# Side-chain swaps in a minibinder against endolysin

The target is an endolysin.

Target sequence: MLSNKIKAALAGSSLLGASLFAVIESNEGLSLTAYKDSAGVPTICYGETKGVKMGQKATLSQCQAMLIQSAGEHAKALDGLPMHLTDVQLLGAIDLTYNIGVSGFKNSTVKRKLMQGDNKGAAQAVLAWRYITVKGKKYDCSVKANKVCYGLWKRRVWESQAIGNEFKSMQAAVAAMPK

Starting binder sequence: MRRRRFSPEEKDEMFDYAERLSARVRRRERNGEDTRRTREAVFALIRAVVQGPRRNGESFEAFKAAAEELLR

Folding the sequences together gives this model.
């Protein structure tokens, strides 16, 4: 199962594991002190909410242990995909899953294309995830003038390249990741 | 405010150091040796490649020197 590979990589000191932590931190941020999210929910570490109380503090090590468990749950969205997916493809798929959610990825054309071995089709399907809705109006984040969400489009392009296996190496993929 | 980024060449070297340190961690784990500093260096290098320098003291030269010390 790819979820077991991802969980093991995060628990170890592999290059894949370090890259996954960097990707997830880029998506979720890191807070060693509990804060309220936009919905008022007490949150800590890499976005953990279960049992979190205001005033709670955690060490980096504690946050990393919590992440290993939550990342393992997100990585279950990838189960059923071919075990020969490259580490770069896994990195992009996890990044996308953290952004669109486990259910979003499980039911996606991206996952279906990857199951078929169609890397180019999967890469193209990632780019469809570029819209947001604000007060009932749909915005295309691929349009540079939509400054509030153009950063999402830059992320989709990187994920598309990673999932499509378009980077020549893990080094190239990690170096090209948008902030 | 301007933020300094590592050059493509610097990122390549930092990644190479991270790869070499990662291999060193696996060897030290097999031998029952302490791996803490080496593991921290791998994570710090990869994070810096992705996110850029966090503070003025996070130069390419500092990362290189720390990595070379751990690879001895």
């Amino acid at each position: 199962m790819l979820s077991n590979k991802i969980k093991a990589a995060l628990a170890g000191s592999s290059l894949l594991g370090a890259s996954l932590f960097a990707v997830i931190e880029s998506n979720e941020g890191l807070s060693l002190t509990a804060y309220k999210d936009s919905a008022g929910v007490p949150t800590i570490c890499y976005g953990e909410t279960k049992g979190v109380k205001m005033g709670q503090k955690a060490t980096l090590s504690q946050c990393q242990a919590m992440l290993i468990q939550s990342a393992g749950e997100h990585a279950k969205a990838l189960d059923g995909l071919p075990m020969h997916l490259t580490d770069v493809q896994l990195l992009g798929a996890i990044d996308l899953t953290y952004n669109i959610g486990v259910s979003g990825f499980k039911n996606s054309t991206v996952k279906r294309k990857l199951m078929q071995g169609d890397n180019k089709g999967a890469a193209q399907a990632v780019l469809a995830w570029r819209y947001i809705t604000v007060k009932g109006k749909k915005y295309d984040c691929s349009v540079k003038a939509n400054k509030v969400c153009y950063g999402l489009w830059k992320r989709r392009v990187w994920e598309s390249q990673a999932i499509g296996n378009e980077f020549k190496s893990m080094q190239a993929a990690v170096a090209a990741m948008p902030k | 405010m301007r933020r300094r980024r590592f050059s493509p060449e610097e990122k390549d070297e930092m990644f190479d150091y991270a790869e070499r340190l990662s291999a060193r961690v696996r060897r030290r784990e097999r031998n029952g040796e302490d791996t803490r500093r080496t593991r921290e260096a791998v994570f710090a290098l990869i994070r810096a490649v992705v996110q850029g320098p966090r503070r003025n003291g996070e130069s390419f030269e500092a990362f290189k020197a720390a990595a070379e010390e751990l690879l001895r």

All structures and binding outcomes described here are computational estimates, and none has been measured.

## 1. K11L and S22K

With K11L and S22K together, predicted engagement of the target wanes. In the starting binder's first helix, K11 hydrogen-bonds to the backbone of target A175, and S22 to that of target S13. The variant cannot be placed reliably, and neither swap can be blamed alone. The starting sequence remains the working design.

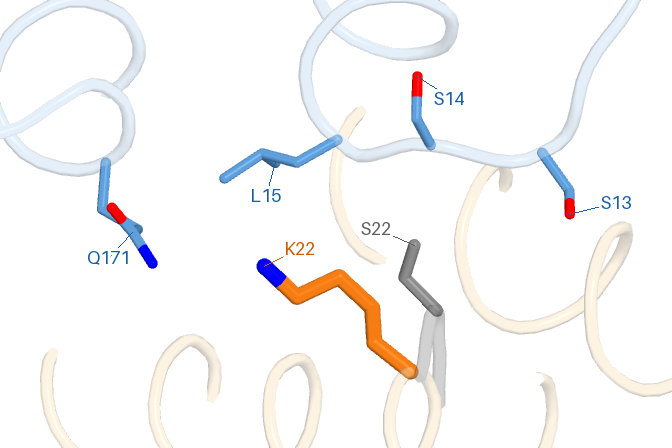
S22K near target S13, S14 and L15, with the old side chain gray, the new one orange and target residues blue. The close-ups each come from a single predicted structure, whose polar contacts are dashed; the discussion ignores those that don't recur across predictions.

## 2. F43L

Per the model, F43L probably boosts affinity. In the second helix, leucine keeps phenylalanine's hydrophobic contacts with target A18 and F21, while binder Q51 gains hydrogen bonds to target E25 and the A22 backbone. The smaller side chain may let this helix settle more comfortably. The swap is carried forward.

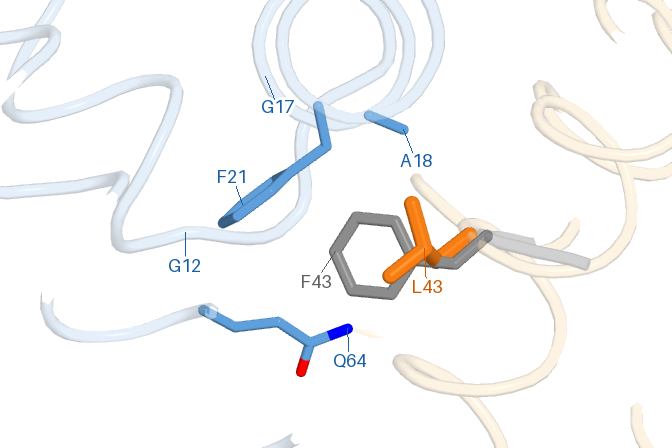
F43L near target A18, F21 and Q64.

## 3. V25A

The predicted effect of V25A is stronger binding. In the working design, this first-helix valine has no consistent target contact. Alanine only grazes target S13, and binder Q51 loses its backbone hydrogen bond. The contacts do not explain the gain, although alanine generally favors helices. V25A is kept.

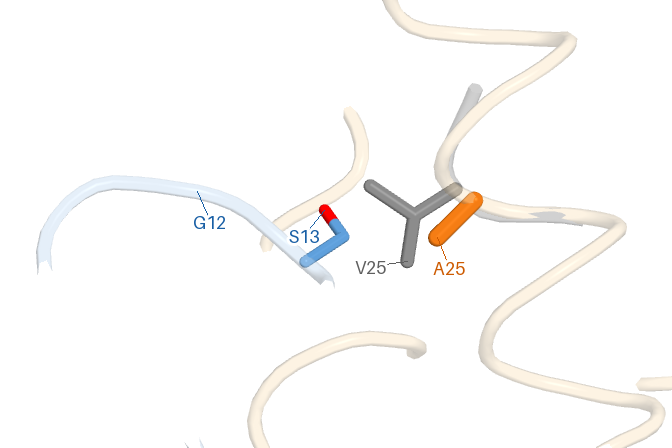
V25A near target G12 and S13.

## 4. S22K

Predicted binding under S22K alone is severely impaired. Serine hydrogen-bonds to the target's S13 backbone and rests against its L15, whereas lysine yields no dependable complex. A long, charged chain probably cannot fit where the small hydroxyl sits. The working design retains serine.

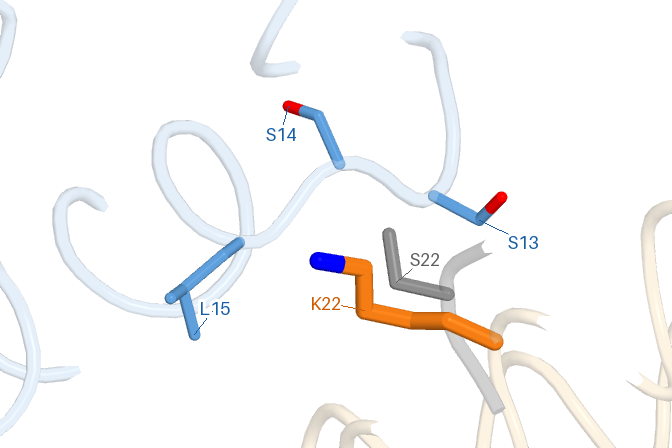
S22K near target S13, S14 and L15.

## 5. A25L and V49T

Modelled engagement falls sharply with A25L and V49T, and no convincing arrangement emerges. Leucine adds bulk where alanine skims target S13. In the second helix, threonine puts a hydroxyl where valine makes nonpolar contact with target V174 and A175. Either change could be responsible, and both are discarded.

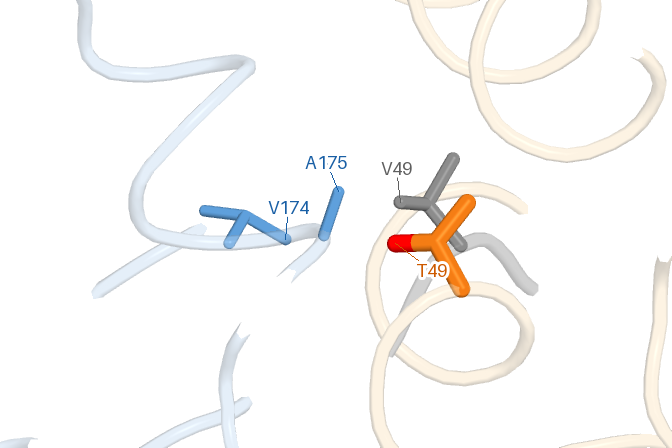
V49T near target V174 and A175.

## 6. I46Y

According to the model, I46Y probably lowers affinity greatly. Isoleucine, in the second helix, lies against target A18, but the tyrosine variant finds no reliable position. Its rigid ring may be too large for the gap between the helices. Isoleucine stays.

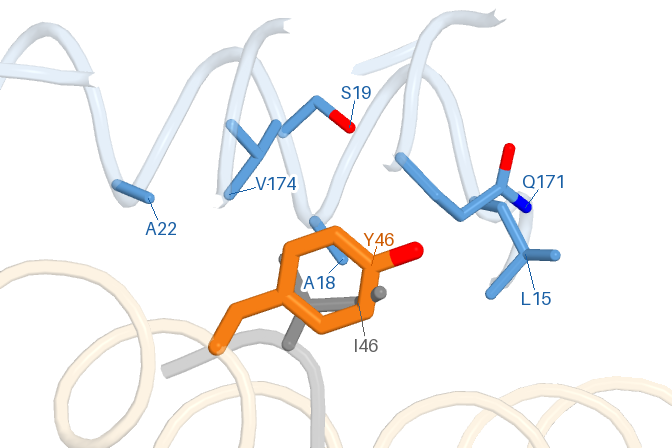
I46Y near target L15, A18, S19 and V174.

## 7. A25F

With A25F, binding is expected to become much weaker. Phenylalanine presses on target S13, which alanine scarcely reaches, while distant binder V49 loses contact with target A175. Bulk at this target loop may lever the binder out of position, consistent with alanine outperforming valine. The swap is rejected.

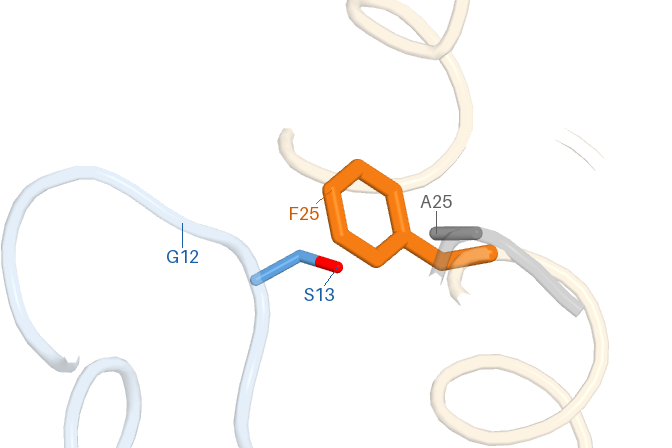
A25F near target G12 and S13.

## 8. E19P

Under E19P, computed binding is badly impaired. Glutamate leans on target L15, whereas proline leaves the complex poorly defined. Proline cannot donate a backbone hydrogen bond and probably distorts the first helix, so this says little about the need for glutamate itself. The working design is unchanged.

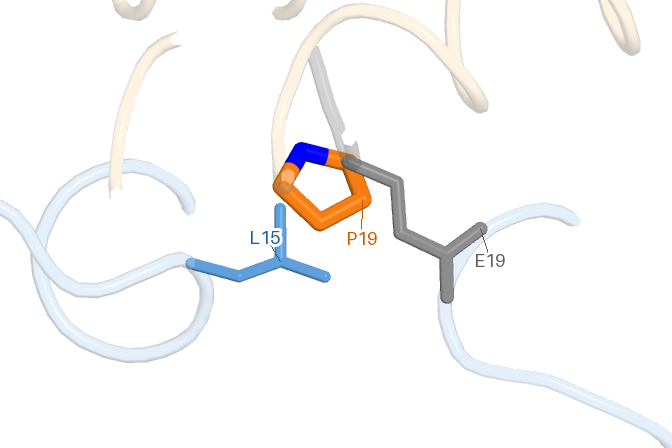
E19P near target L15.

## 9. V50Q

Predicted engagement by the V50Q variant declines. Late in the second helix, glutamine keeps valine's contact with target M177 and adds a hydrogen bond to the target's P178 backbone. Binder R26 also reaches target S14. These additions may not repay the cost of accommodating a longer, polar side chain. The swap is dropped.

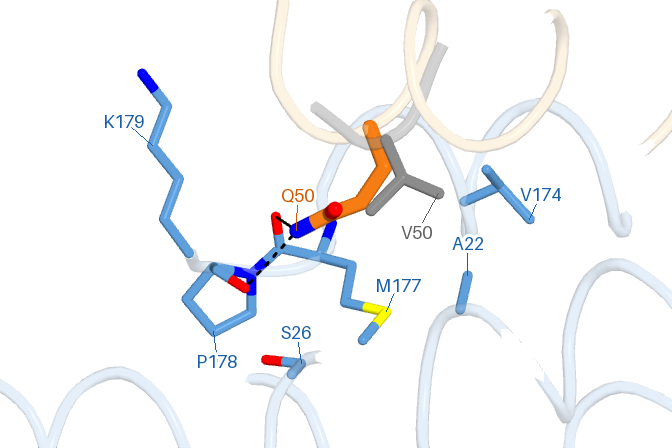
V50Q near target M177 and P178.

## 10. S22Y

The model suggests that S22Y lowers affinity substantially. Tyrosine spreads across target S13, S14, L15 and A18 but forfeits serine's hydrogen bond to the S13 backbone. As with lysine, the result suggests a site suited to a small hydrogen-bonding residue. Serine is retained.

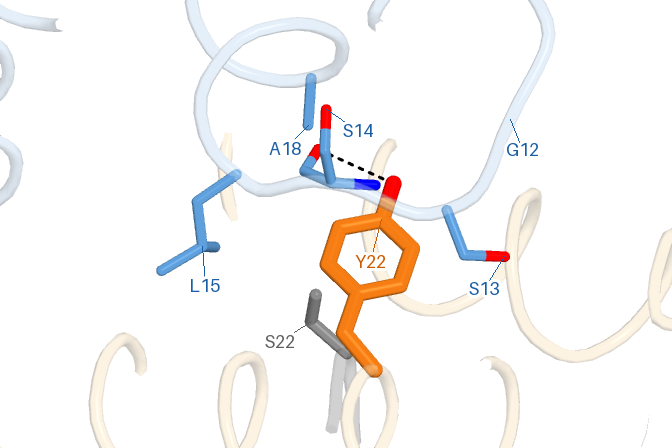
S22Y near target S13, S14, L15 and A18.

## 11. I46M

I46M is predicted to make binding neither stronger nor weaker. Methionine keeps isoleucine's contact with target A18 and extends to target S19 and V174, but binder S22 and V49 lose their packing against target L15 and A175, respectively. A flexible chain seems to fit where tyrosine does not. With no clear gain, the working design keeps isoleucine.

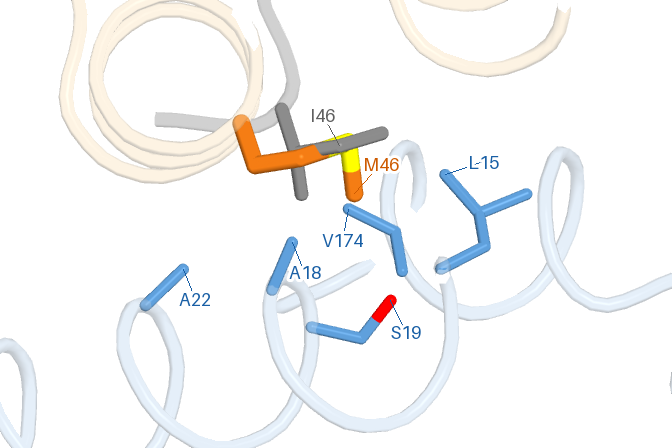
I46M near target A18, S19 and V174.

## 12. L43D

Binding under L43D is predicted to suffer. Leucine sits against target A18, whereas aspartate only brushes target A18, F21 and Q64. Binder R47 also loses its salt bridge with target E25. A carboxylate is probably a poor match for the hydrophobic patch that accepts leucine and phenylalanine. Leucine remains.

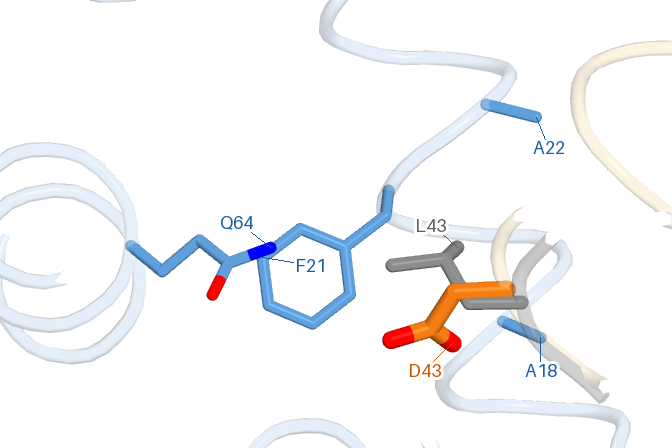
L43D near target A18, F21 and Q64.

## 13. V50A

Modelled engagement intensifies with V50A. Alanine preserves valine's contact with target M177, and binder I46 gains contact with target L15. Binder R5 no longer lies against the like-charged target K179. Taken with the glutamine result, this suggests that a small side chain allows a closer fit. V50A joins the working design.

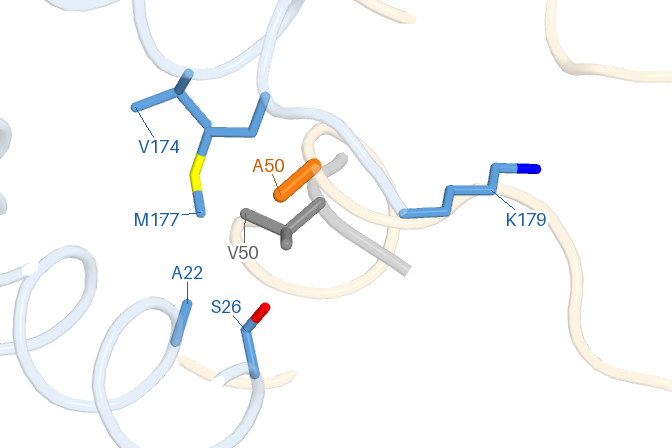
V50A near target A22, V174 and M177.

## 14. S7T and R47A

Per the model, S7T with R47A probably raises affinity. Binder loop position 7 has no lasting target contact before or after. In the second helix, alanine gives up arginine's salt bridge with target E25 and just skims target A22 and E25.

Elsewhere, binder K11 hydrogen-bonds to the target's A175 backbone, and binder R39 to its L10 backbone and Q64, while binder S22 loses a hydrogen bond to its L15 backbone. The binder may have shifted slightly, but neither swap can be credited alone. Both are carried forward.

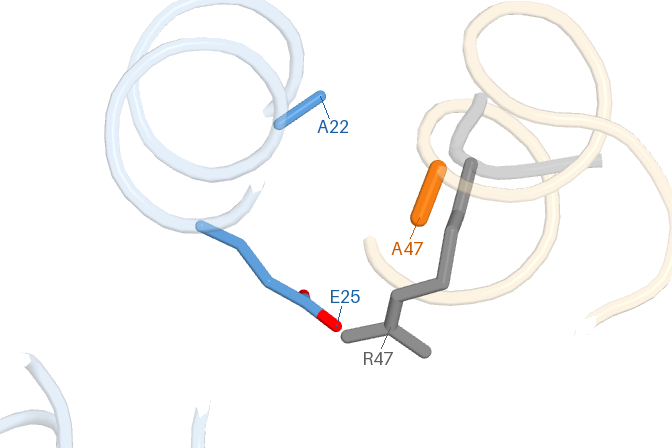
R47A near target A22 and E25.

## 15. R39Q and E40V

The predicted result of R39Q with E40V is far weaker binding. In the second helix, R39 hydrogen-bonds to the backbone of target L10 and G12, and both R39 and E40 bond to target Q64. Glutamine is shorter than arginine, and valine's side chain cannot hydrogen-bond. Disruption of this network may explain why no trustworthy complex forms, although the individual effects are unresolved. Neither swap is kept.

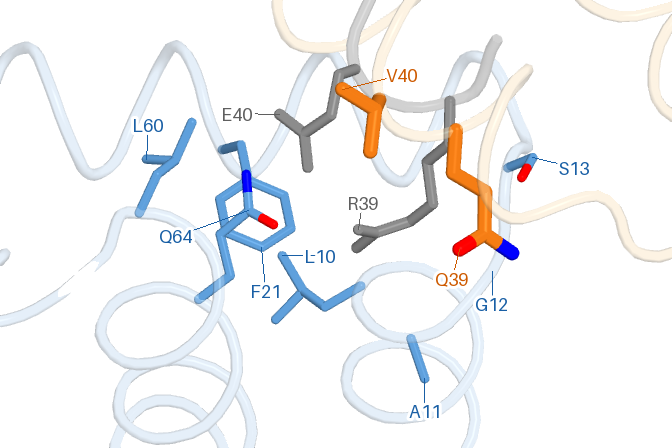
R39Q and E40V, laid onto the earlier design's pose, near target L10, G12, S13 and Q64.

## What the predictions favor

The best overall is design 14, carrying S7T, V25A, F43L, R47A and V50A. Its interface is modelled with confidence, and its predicted binding far exceeds that of the starting binder.

Final sequence: MRRRRFTPEEKDEMFDYAERLSARARRRERNGEDTRRTREAVLALIAAVAQGPRRNGESFEAFKAAAEELLR

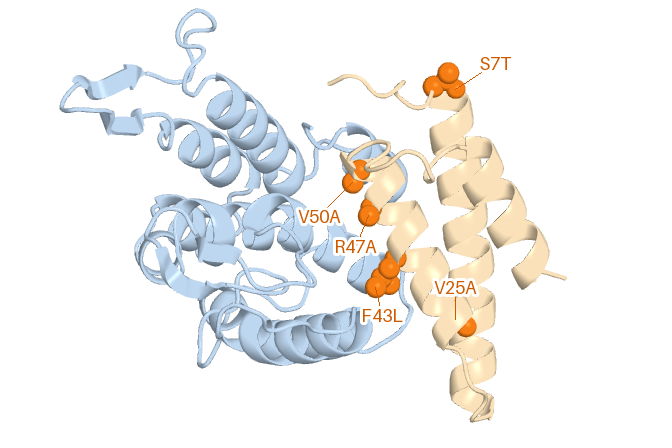
The final complex, with the target pale blue, the binder pale orange and side chains that differ from the start as orange spheres.

The predictions favor a hydrophobic core of closely fitting side chains. Binder L43 covers target A18 and F21, while binder I46, or equally methionine, lies over target A18 and S19. Binder V49 meets target V174 and A175. Binder F15, never varied, spans target L15, M170, Q171 and V174. Small residues are preferred at binder positions 22, 25 and 50: serine to bond with the target's S13 backbone, and alanine near target S13 and M177.

Polar contacts surround this core, although their individual contributions remain untested. Binder R39 and E40 hold the target's L10 and G12 backbone and Q64. Binder K11, D12 and E29 hydrogen-bond to target A175, Q171 and S13, respectively, and binder R54 pairs with target E25.

The models disfavor bulk at binder positions 22 and 25, tyrosine at 46, aspartate at 43, glutamine at 50, proline within the first helix, and replacing R39 and E40 together. On this surface, added contacts appear to matter less than side chains that fit the available space.